# Editing a nanobody against an Acidisoma monooxygenase

The target is a protein from Acidisoma, annotated as an antibiotic biosynthesis monooxygenase.

Target sequence, possibly a single domain: MTKPIDILAVLPLRAGYENDIFAAAMRCALESRKEAGCLMYQPYRSQGDHPKLVFIERWHDESAIAFHENTPHFKAFIAFTEGKLANPPEILRLDEIA

Starting nanobody sequence: QVQLVESGGGLVQAGGSLRLSCAASGRTSSVLQMGWFRQAPGKERESVAAISLYYGSTHYADSVKGRFTISRDNSKNTVYLQMNSLKPEDTAVYYCAARSSGSGYYPEDYEYWGQGTQVTVSS

A model of the two together, with the target as the first chain:
Amino acid sequence: MTKPIDILAVLPLRAGYENDIFAAAMRCALESRKEAGCLMYQPYRSQGDHPKLVFIERWHDESAIAFHENTPHFKAFIAFTEGKLANPPEILRLDEIA
Amino acid sequence: QVQLVESGGGLVQAGGSLRLSCAASGRTSSVLQMGWFRQAPGKERESVAAISLYYGSTHYADSVKGRFTISRDNSKNTVYLQMNSLKPEDTAVYYCAARSSGSGYYPEDYEYWGQGTQVTVSS
């Protein structure tokens, strides 16, 4: 049996694009949660000035992630971020401590 | 418009190792996946390895599993292919490829291609 995969994705935003990016992130999340392999998909904004967009995700297995990467809603979100990020996204695959 | 430049090919004895690099430039933020393909004389181009750039998922042809490793450095828009335990059968021109849409691991699924780099494995 496969272990679920936990992902933390941090997207630093260029100033002035926050609200548009948050709206696009929510549209992507609503569709992503419909995927059979998606166990959790939640966008967050970091607190404070100059917020970052953060996704906390859980996937059934690697094939679920591969399916997600090829969905129209994920591709649309990635295309929407073009030119709007301050730095490349940082994507961490996570193991629980204990 | 995405440009891909391979490097690291050469001549090596069987059992040896090479590391290929592929540097991407241009409109790279739209690239979802990069991969390595190879073509030996008289054969069709075949998939070797691929990596998704956002989540880092990897795929390998059965013939190279356990010997080759694909990796990426997103800060430099570069992917690598570490080739260990090389065999004469690995002799081919190796191409870097990238795509911004679609699925699969076949040559026709990829939009952008490098010029290729020769790898020759002598017995």
């Amino acid at each position: 049996m496969t272990k679920p995969i936990d992902i933390l994705a941090v997207l630093p935003l260029r100033a002035g694009y926050e609200n548009d990016i948050f709206a696009a992130a929510m549209r992507c999340a609503l569709e992503s949660r419909k995927e059979a392999g998606c166990l959790m998909y939640q966008p967050y904004r970091s607190q404070g000035d100059h917020p970052k967009l953060v996704f906390i995700e859980r996937w059934h297995d690697e094939s679920a992630i591969a399916f997600h990467e090829n969905t129209p809603h994920f591709k649309a979100f990635i295309a929407f971020t073009e030119g709007k990020l301050a730095n490349p996204p940082e994507i961490l695959r996570l193991d629980e401590i204990a | 418009q995405v440009q891909l430049v391979e490097s690291g090919g050469g001549l090596v004895q069987a059992g040896g190792s090479l590391r290929l690099s592929c540097a991407a430039s241009g409109r790279t933020s739209s690239v979802l996946q990069m991969g390595w393909f190879r073509q030996a004389p008289g054969k069709e181009r075949e998939s070797v390895a691929a990596i998704s750039l956002y989540y880092g998922s990897t795929h390998y042809a059965d013939s190279v599993k356990g010997r080759f490793t694909i990796s990426r450095d997103n800060s430099k828009n570069t992917v690598y292919l570490q080739m260990n335990s090389l065999k004469p059968e690995d002799t081919a021109v190796y191409y870097c490829a990238a795509r911004s849409s679609g699925s699969g691991y076949y040559p026709e699924d990829y939009e952008y291609w490098g010029q290729g780099t020769q790898v020759t494995v002598s017995s």

Numbering runs sequentially along each chain, without antibody conventions. The target's site combines a helical stretch from Glu62 to Ile78, strand residues such as Ile7, Glu57, Ile91 and Arg93, and the loop residues Glu82 and Pro89.

All structures and binding outcomes here are computational estimates, and none has been measured. Each step edits the running best, initially the starting nanobody, and is compared with it.

## CDR2 and CDR3 along the target's helices

Step 1 changes the binder's Ser52 to Arg in CDR2, where the serine hydrogen bonds to the target's Glu69. The edit appears to have no effect on predicted binding. Arginine forms a salt bridge with Glu69 and a hydrogen bond to the target's Asn70, but these may only repay the cost of ordering a long side chain. The edit is not kept.

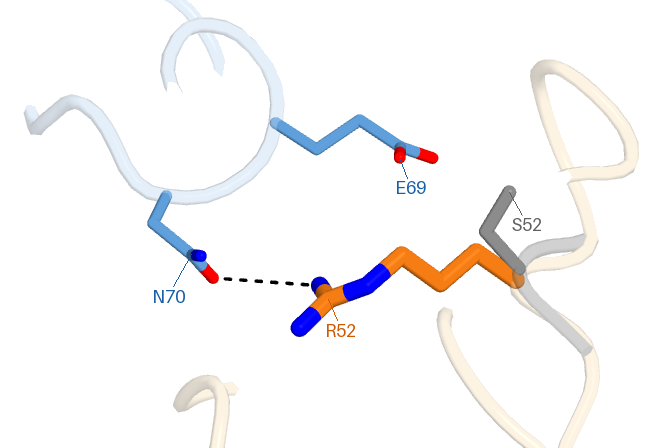
Ser52 to Arg, with the old side chain in gray, the new in orange and the target's Glu69 and Asn70 in blue. Dashes in these pictures mark polar contacts in a single prediction; the discussion ignores those that don't recur across predictions.

Step 2 changes Tyr55 to Phe. This CDR2 tyrosine lies against the target's Ile7, Ile65, Glu69 and Phe74, hydrogen bonds to Glu57 and His68, and makes a backbone hydrogen bond with Arg93. Here is the call: predicted binding is sharply down. No reliable complex emerges, and the edit is dropped. Phenylalanine lacks only the hydroxyl, so that group's hydrogen bonds probably anchor the loop.

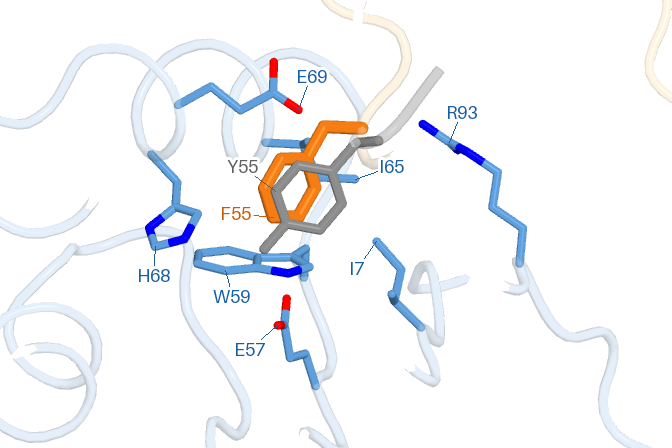
Tyr55 to Phe among the target's Ile7, Glu57, Ile65 and His68.

Step 3 changes Ser101 to Asp in CDR3, where the serine grazes the target's Lys75. This leaves modelled binding essentially unchanged. Aspartate also only brushes the lysine, so the opposite charges seem too loosely paired to help. Serine stays.

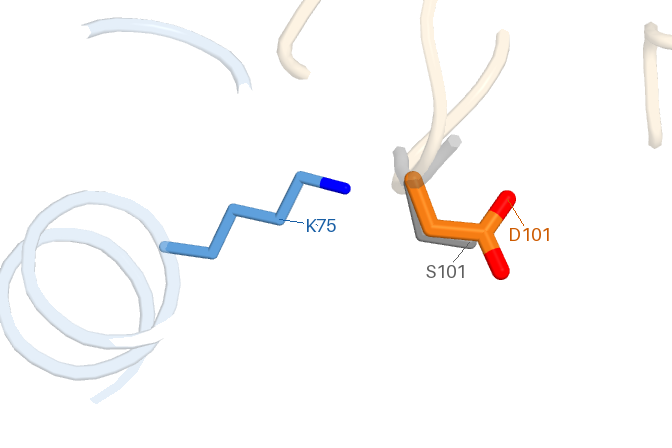
Ser101 to Asp near the target's Lys75.

Step 4 combines Ser57 to Thr with Ser103 to Asp. The binder's Ser57 hydrogen bonds to the target's Glu62 and Arg93, while Ser103 skims Asn70. The pair may leave the binder about as potent as the running best, by prediction. Threonine keeps only the Arg93 bond, and aspartate settles against Asn70. The loss and gain may cancel, or both may be minor. Neither edit is kept.

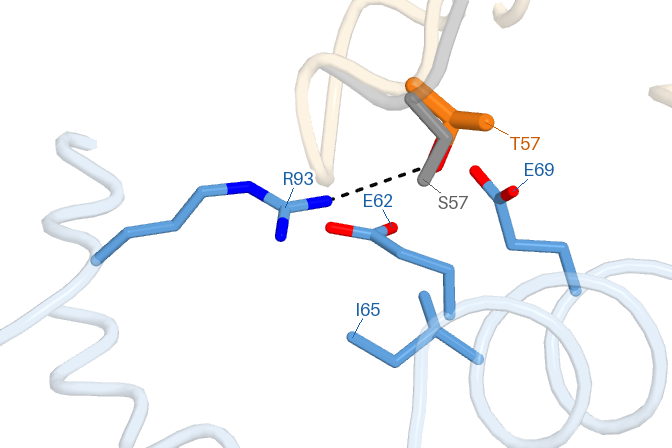
Ser57 to Thr near the target's Glu62 and Arg93.

## The hydrophobic patch and the rim around Glu69

Step 5 changes Tyr54 to Asn. This CDR2 ring rests on the target's Phe74, Ile78, Pro89 and Ile91. The edit appears to impair predicted binding severely, yields no trustworthy pose and is discarded. A small polar amide is probably a poor cover for this broad, oily patch.

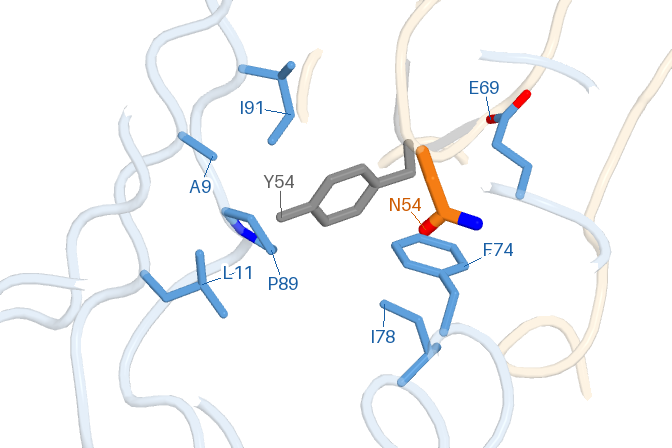
Tyr54 to Asn beside the target's Phe74, Ile78, Pro89 and Ile91.

Step 6 changes Ser101 to Gly, removing the side chain at the position that grazes the target's Lys75. The call this time: computed binding is up. Glycine lightly touches Glu69, Asn70 and Lys75, and the binder's Leu32 in CDR1 gains packing on the target's Phe74. Glycine's small size and backbone freedom may let the loops seat better. This design becomes the running best.

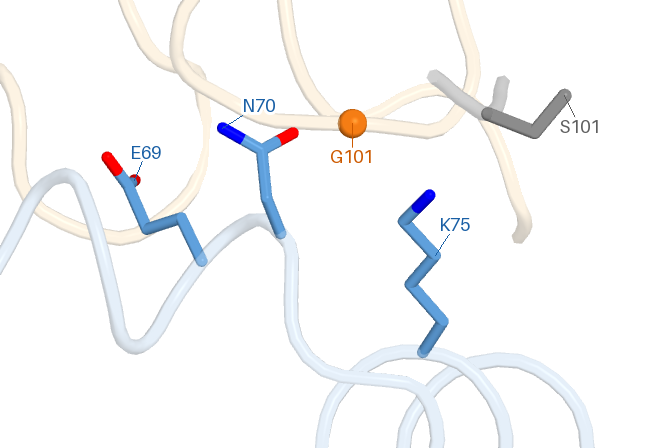
Ser101 to Gly near the target's Glu69, Asn70 and Lys75.

Step 7 tries Ser52 to Arg with Gly101 in place, again replacing the hydrogen bond to the target's Glu69. The edit weakens predicted binding. The pose shifts, and arginine bonds to the backbone of Glu69 without a salt bridge. The binder's Ser57 switches from Glu62 to Glu69, while its Ser29 and Leu32 lose their packing on Glu82 and Phe74. Accommodating arginine here seems to cost contacts elsewhere, so serine stays.

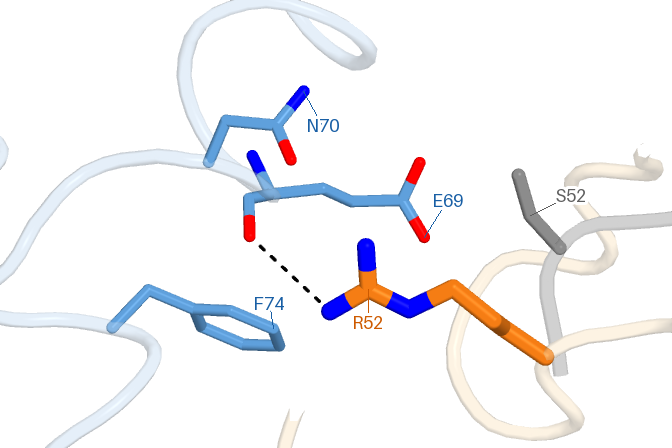
Ser52 to Arg near the target's Glu69, Asn70 and Phe74.

Step 8 changes Gly102 to Val in CDR3, where the glycine makes a backbone hydrogen bond with the target's Asn70. The resulting binder is expected to be about as potent as the running best. Valine leans on Glu69, but the backbone bond disappears, as does a bond from the binder's Arg99 to Asn70. The trade looks even, and the edit is set aside.

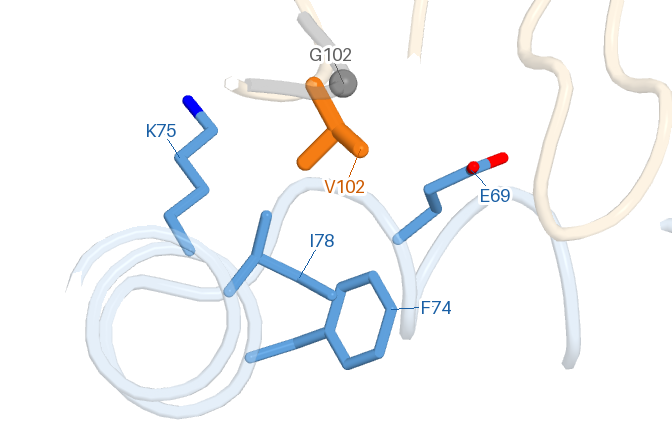
Gly102 to Val near the target's Glu69, Phe74 and Lys75, with the old binder laid onto the new pose.

Step 9 pairs Ser57 to Ala with Gly102 to Val. The serine bonds to the target's Glu62 and Arg93, and the glycine's backbone to Asn70. Together they appear to improve predicted binding. Alanine only grazes its former partners, while valine packs on Ala66 and Glu69 and retains the backbone bond. The binder's Leu32 leaves Ile78, and Arg99 again loses Asn70. Since valine alone made no difference, alanine probably contributes, perhaps by letting valine seat better, though it is never tried alone. Both edits join the running best.

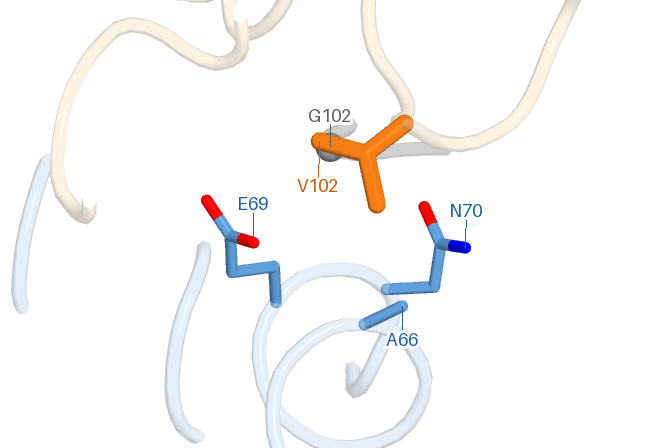
Gly102 to Val beside the target's Ala66, Glu69 and Asn70.

## The CDR2 aromatics and the surrounding loops

Step 10 changes Tyr54 to Phe, at the ring covering the target's Phe74, Ile78, Pro89 and Ile91. The call: predicted binding is flat. Phenylalanine keeps all four contacts, suggesting that this patch needs the ring and has little use for the hydroxyl, in contrast to position 55. Tyrosine stays.

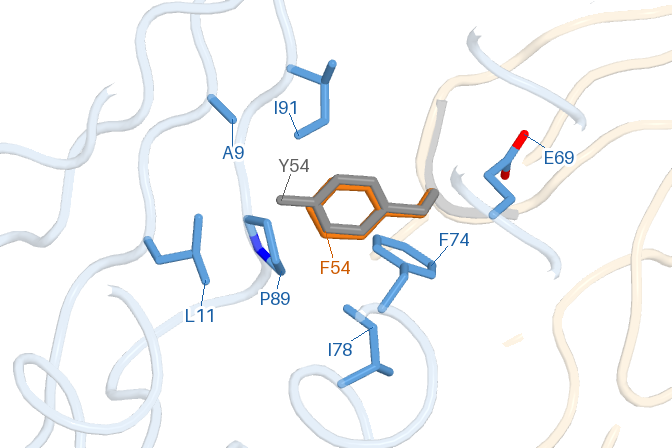
Tyr54 to Phe against the target's Phe74, Ile78, Pro89 and Ile91.

Step 11 combines Leu32 to His with Tyr55 to Leu. The leucine now rests on the target's Lys75, and the tyrosine still bonds to Glu57 and His68. The pair greatly weakens modelled binding, leaves no dependable pose and is rejected. Losing the tyrosine's hydroxyl and ring could be enough, given step 2, but histidine's share cannot be separated.

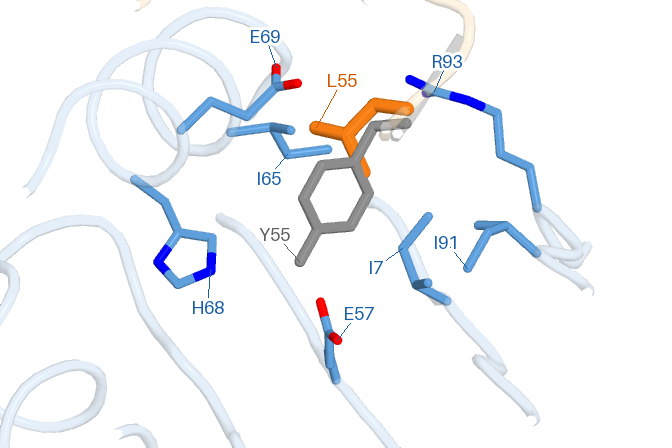
Tyr55 to Leu near the target's Ile7, Glu57 and His68, with the variant laid onto the earlier design's pose.

Step 12 changes Tyr106 to Gly, at a CDR3 position with no stable contact to the target. By prediction, this may render the binder far less potent than the running best. Glycine makes no steady contact either; the binder's Val102 loses Ala66 and Leu32 regains Ile78. These small shifts do not explain so large a drop. The tyrosine may support the shape of CDR3, and it is retained.

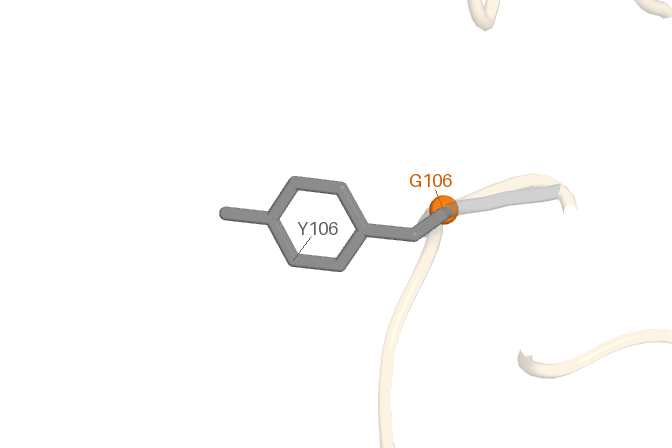
Tyr106 to Gly, with the old binder laid onto the new pose and no target residue close enough to draw.

Step 13 joins Leu32 to Val with Gly56 to Pro. The leucine lies on the target's Lys75, while the CDR2 glycine has no lasting contact. The edits appear to impair computed binding badly, and no credible complex results. Proline may distort the backbone next to Tyr55, or valine may be too short, but neither is tested alone. Both are dropped.

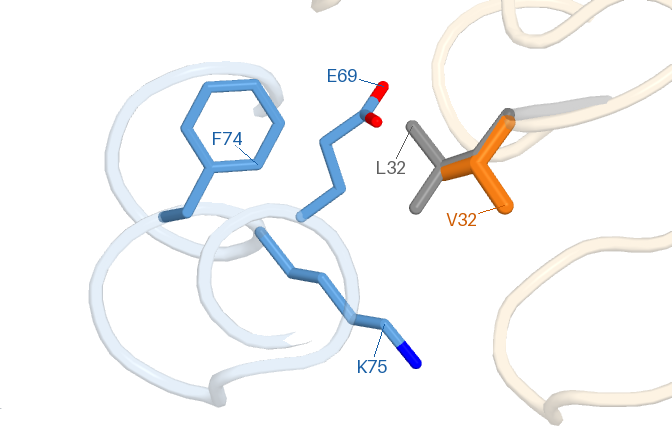
Leu32 to Val near the target's Phe74 and Lys75, with the variant laid onto the earlier design's pose.

Step 14 combines Ser52 to Gly with Tyr54 to Phe. The serine now only brushes the target's Glu69, and the tyrosine covers the hydrophobic patch. Here the call is that predicted binding is far down. The model finds no convincing pose, and neither edit is kept. Phe54 alone was tolerated, so suspicion falls on glycine, or the combination, perhaps through a loosened CDR2.

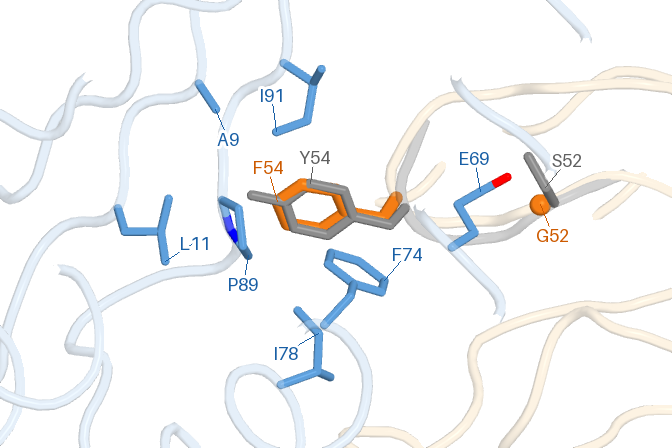
Tyr54 to Phe and Ser52 to Gly near the target's Glu69, Phe74, Ile78 and Ile91.

## The acidic helix face and its neighbors

Step 15 tries Ser52 to Arg with Ala57, Gly101 and Val102 present, replacing the serine's faint touch on the target's Glu69. The edit strengthens predicted binding. Arginine forms salt bridges with both Glu62 and Glu69 and packs on Ala66, despite lying near the like-charged Arg93. In steps 1 and 7 it made no bridge to Glu62, so removing the binder's Ser57 hydroxyl may have freed that partner. This design becomes the running best.

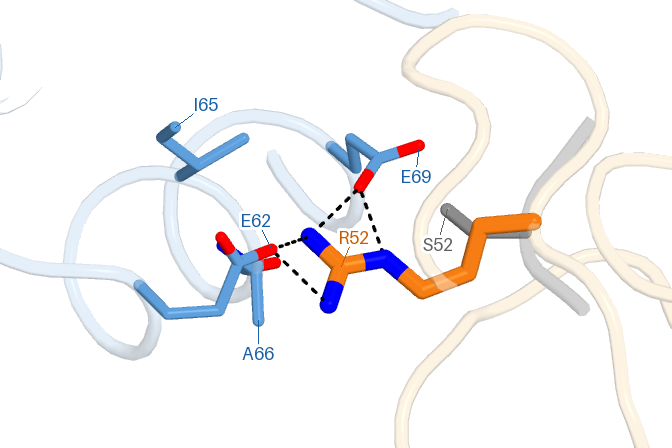
Ser52 to Arg beside the target's Glu62, Ala66 and Glu69.

Step 16 pairs Arg52 to Tyr with Gly101 to Asp. The arginine bridges the target's two glutamates, and the glycine skims Asn70 and Lys75. The variant is expected to be much less potent than the running best, and has no reliable pose. Tyrosine cannot form the salt bridges, and aspartate gives up glycine's flexibility; either could be responsible. Both are discarded.

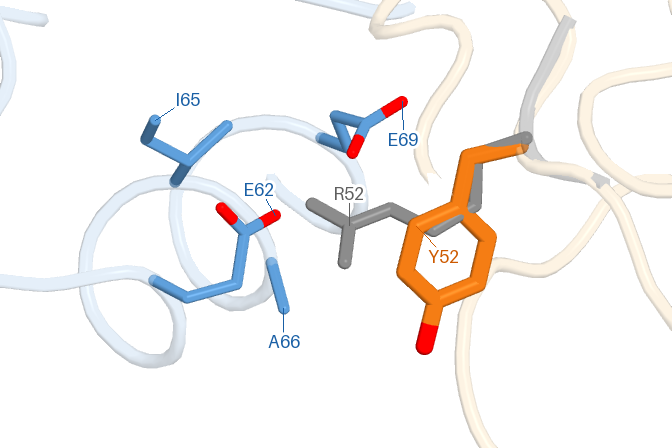
Arg52 to Tyr near the target's Glu62, Ala66 and Glu69, with the variant laid onto the earlier design's pose.

Step 17 combines Tyr54 to Arg with Val102 to Pro. The tyrosine covers the target's hydrophobic patch, while the valine packs on Ala66 and Glu69 and has a backbone bond with Asn70. The pair appears to impair predicted binding heavily, with no trustworthy complex, and is not kept. A charge probably suits the patch poorly, and proline constrains the backbone, but their effects cannot be told apart.

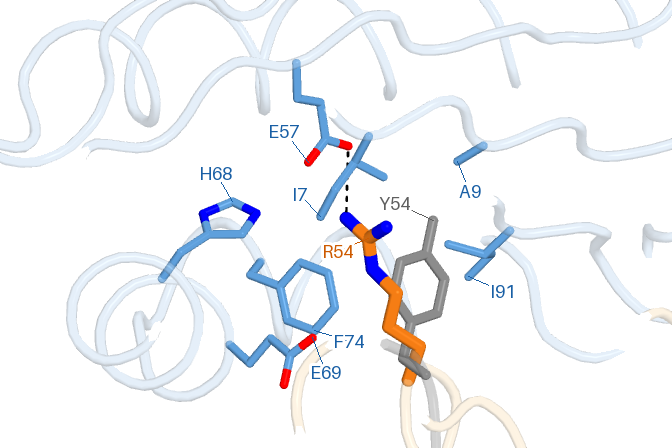
Tyr54 to Arg near the target's Ile7, Phe74 and Ile91.

## The whole interface

The overall best comes from step 15 and carries Ser52 to Arg, Ser57 to Ala, Ser101 to Gly and Gly102 to Val. It is predicted to bind far better than the start, with moderate confidence in the modelled interface.

Final sequence: QVQLVESGGGLVQAGGSLRLSCAASGRTSSVLQMGWFRQAPGKERESVAAIRLYYGATHYADSVKGRFTISRDNSKNTVYLQMNSLKPEDTAVYYCAARSGVSGYYPEDYEYWGQGTQVTVSS

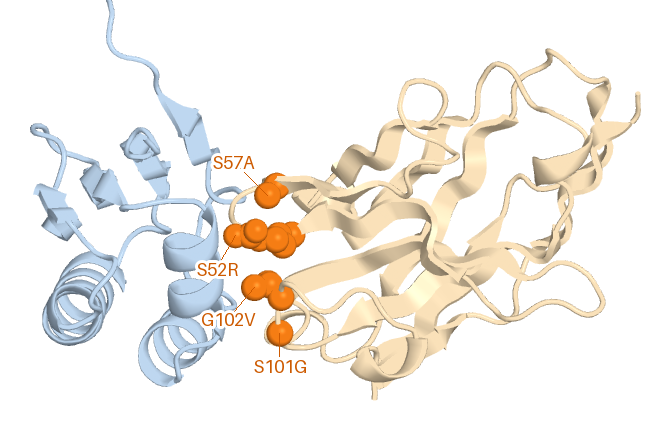
The whole final complex, with the target in pale blue, the binder in pale orange and side chains that differ from the start as orange spheres.

The predictions favor two aromatic anchors in the binder's CDR2. Position 54 needs a ring, tyrosine or phenylalanine, over the target's Phe74, Ile78, Pro89 and Ile91. Position 55 needs tyrosine, whose hydroxyl can bond to Glu57 and His68.

Along the helices, they favor glycine at binder position 101 and the pairing of a small Ala57 with a Val102 that packs on Ala66 and Glu69. In that setting, arginine at 52 can span the target's Glu62 and Glu69; in the earlier settings it offers no gain.

They argue against polar or charged replacements for the ring at 54, losing the hydroxyl at 55, and cutting Tyr106 back to glycine, even though it lies off the interface. Prolines at 56 or 102 and glycine at 52 also warrant caution, although each is seen only alongside another edit.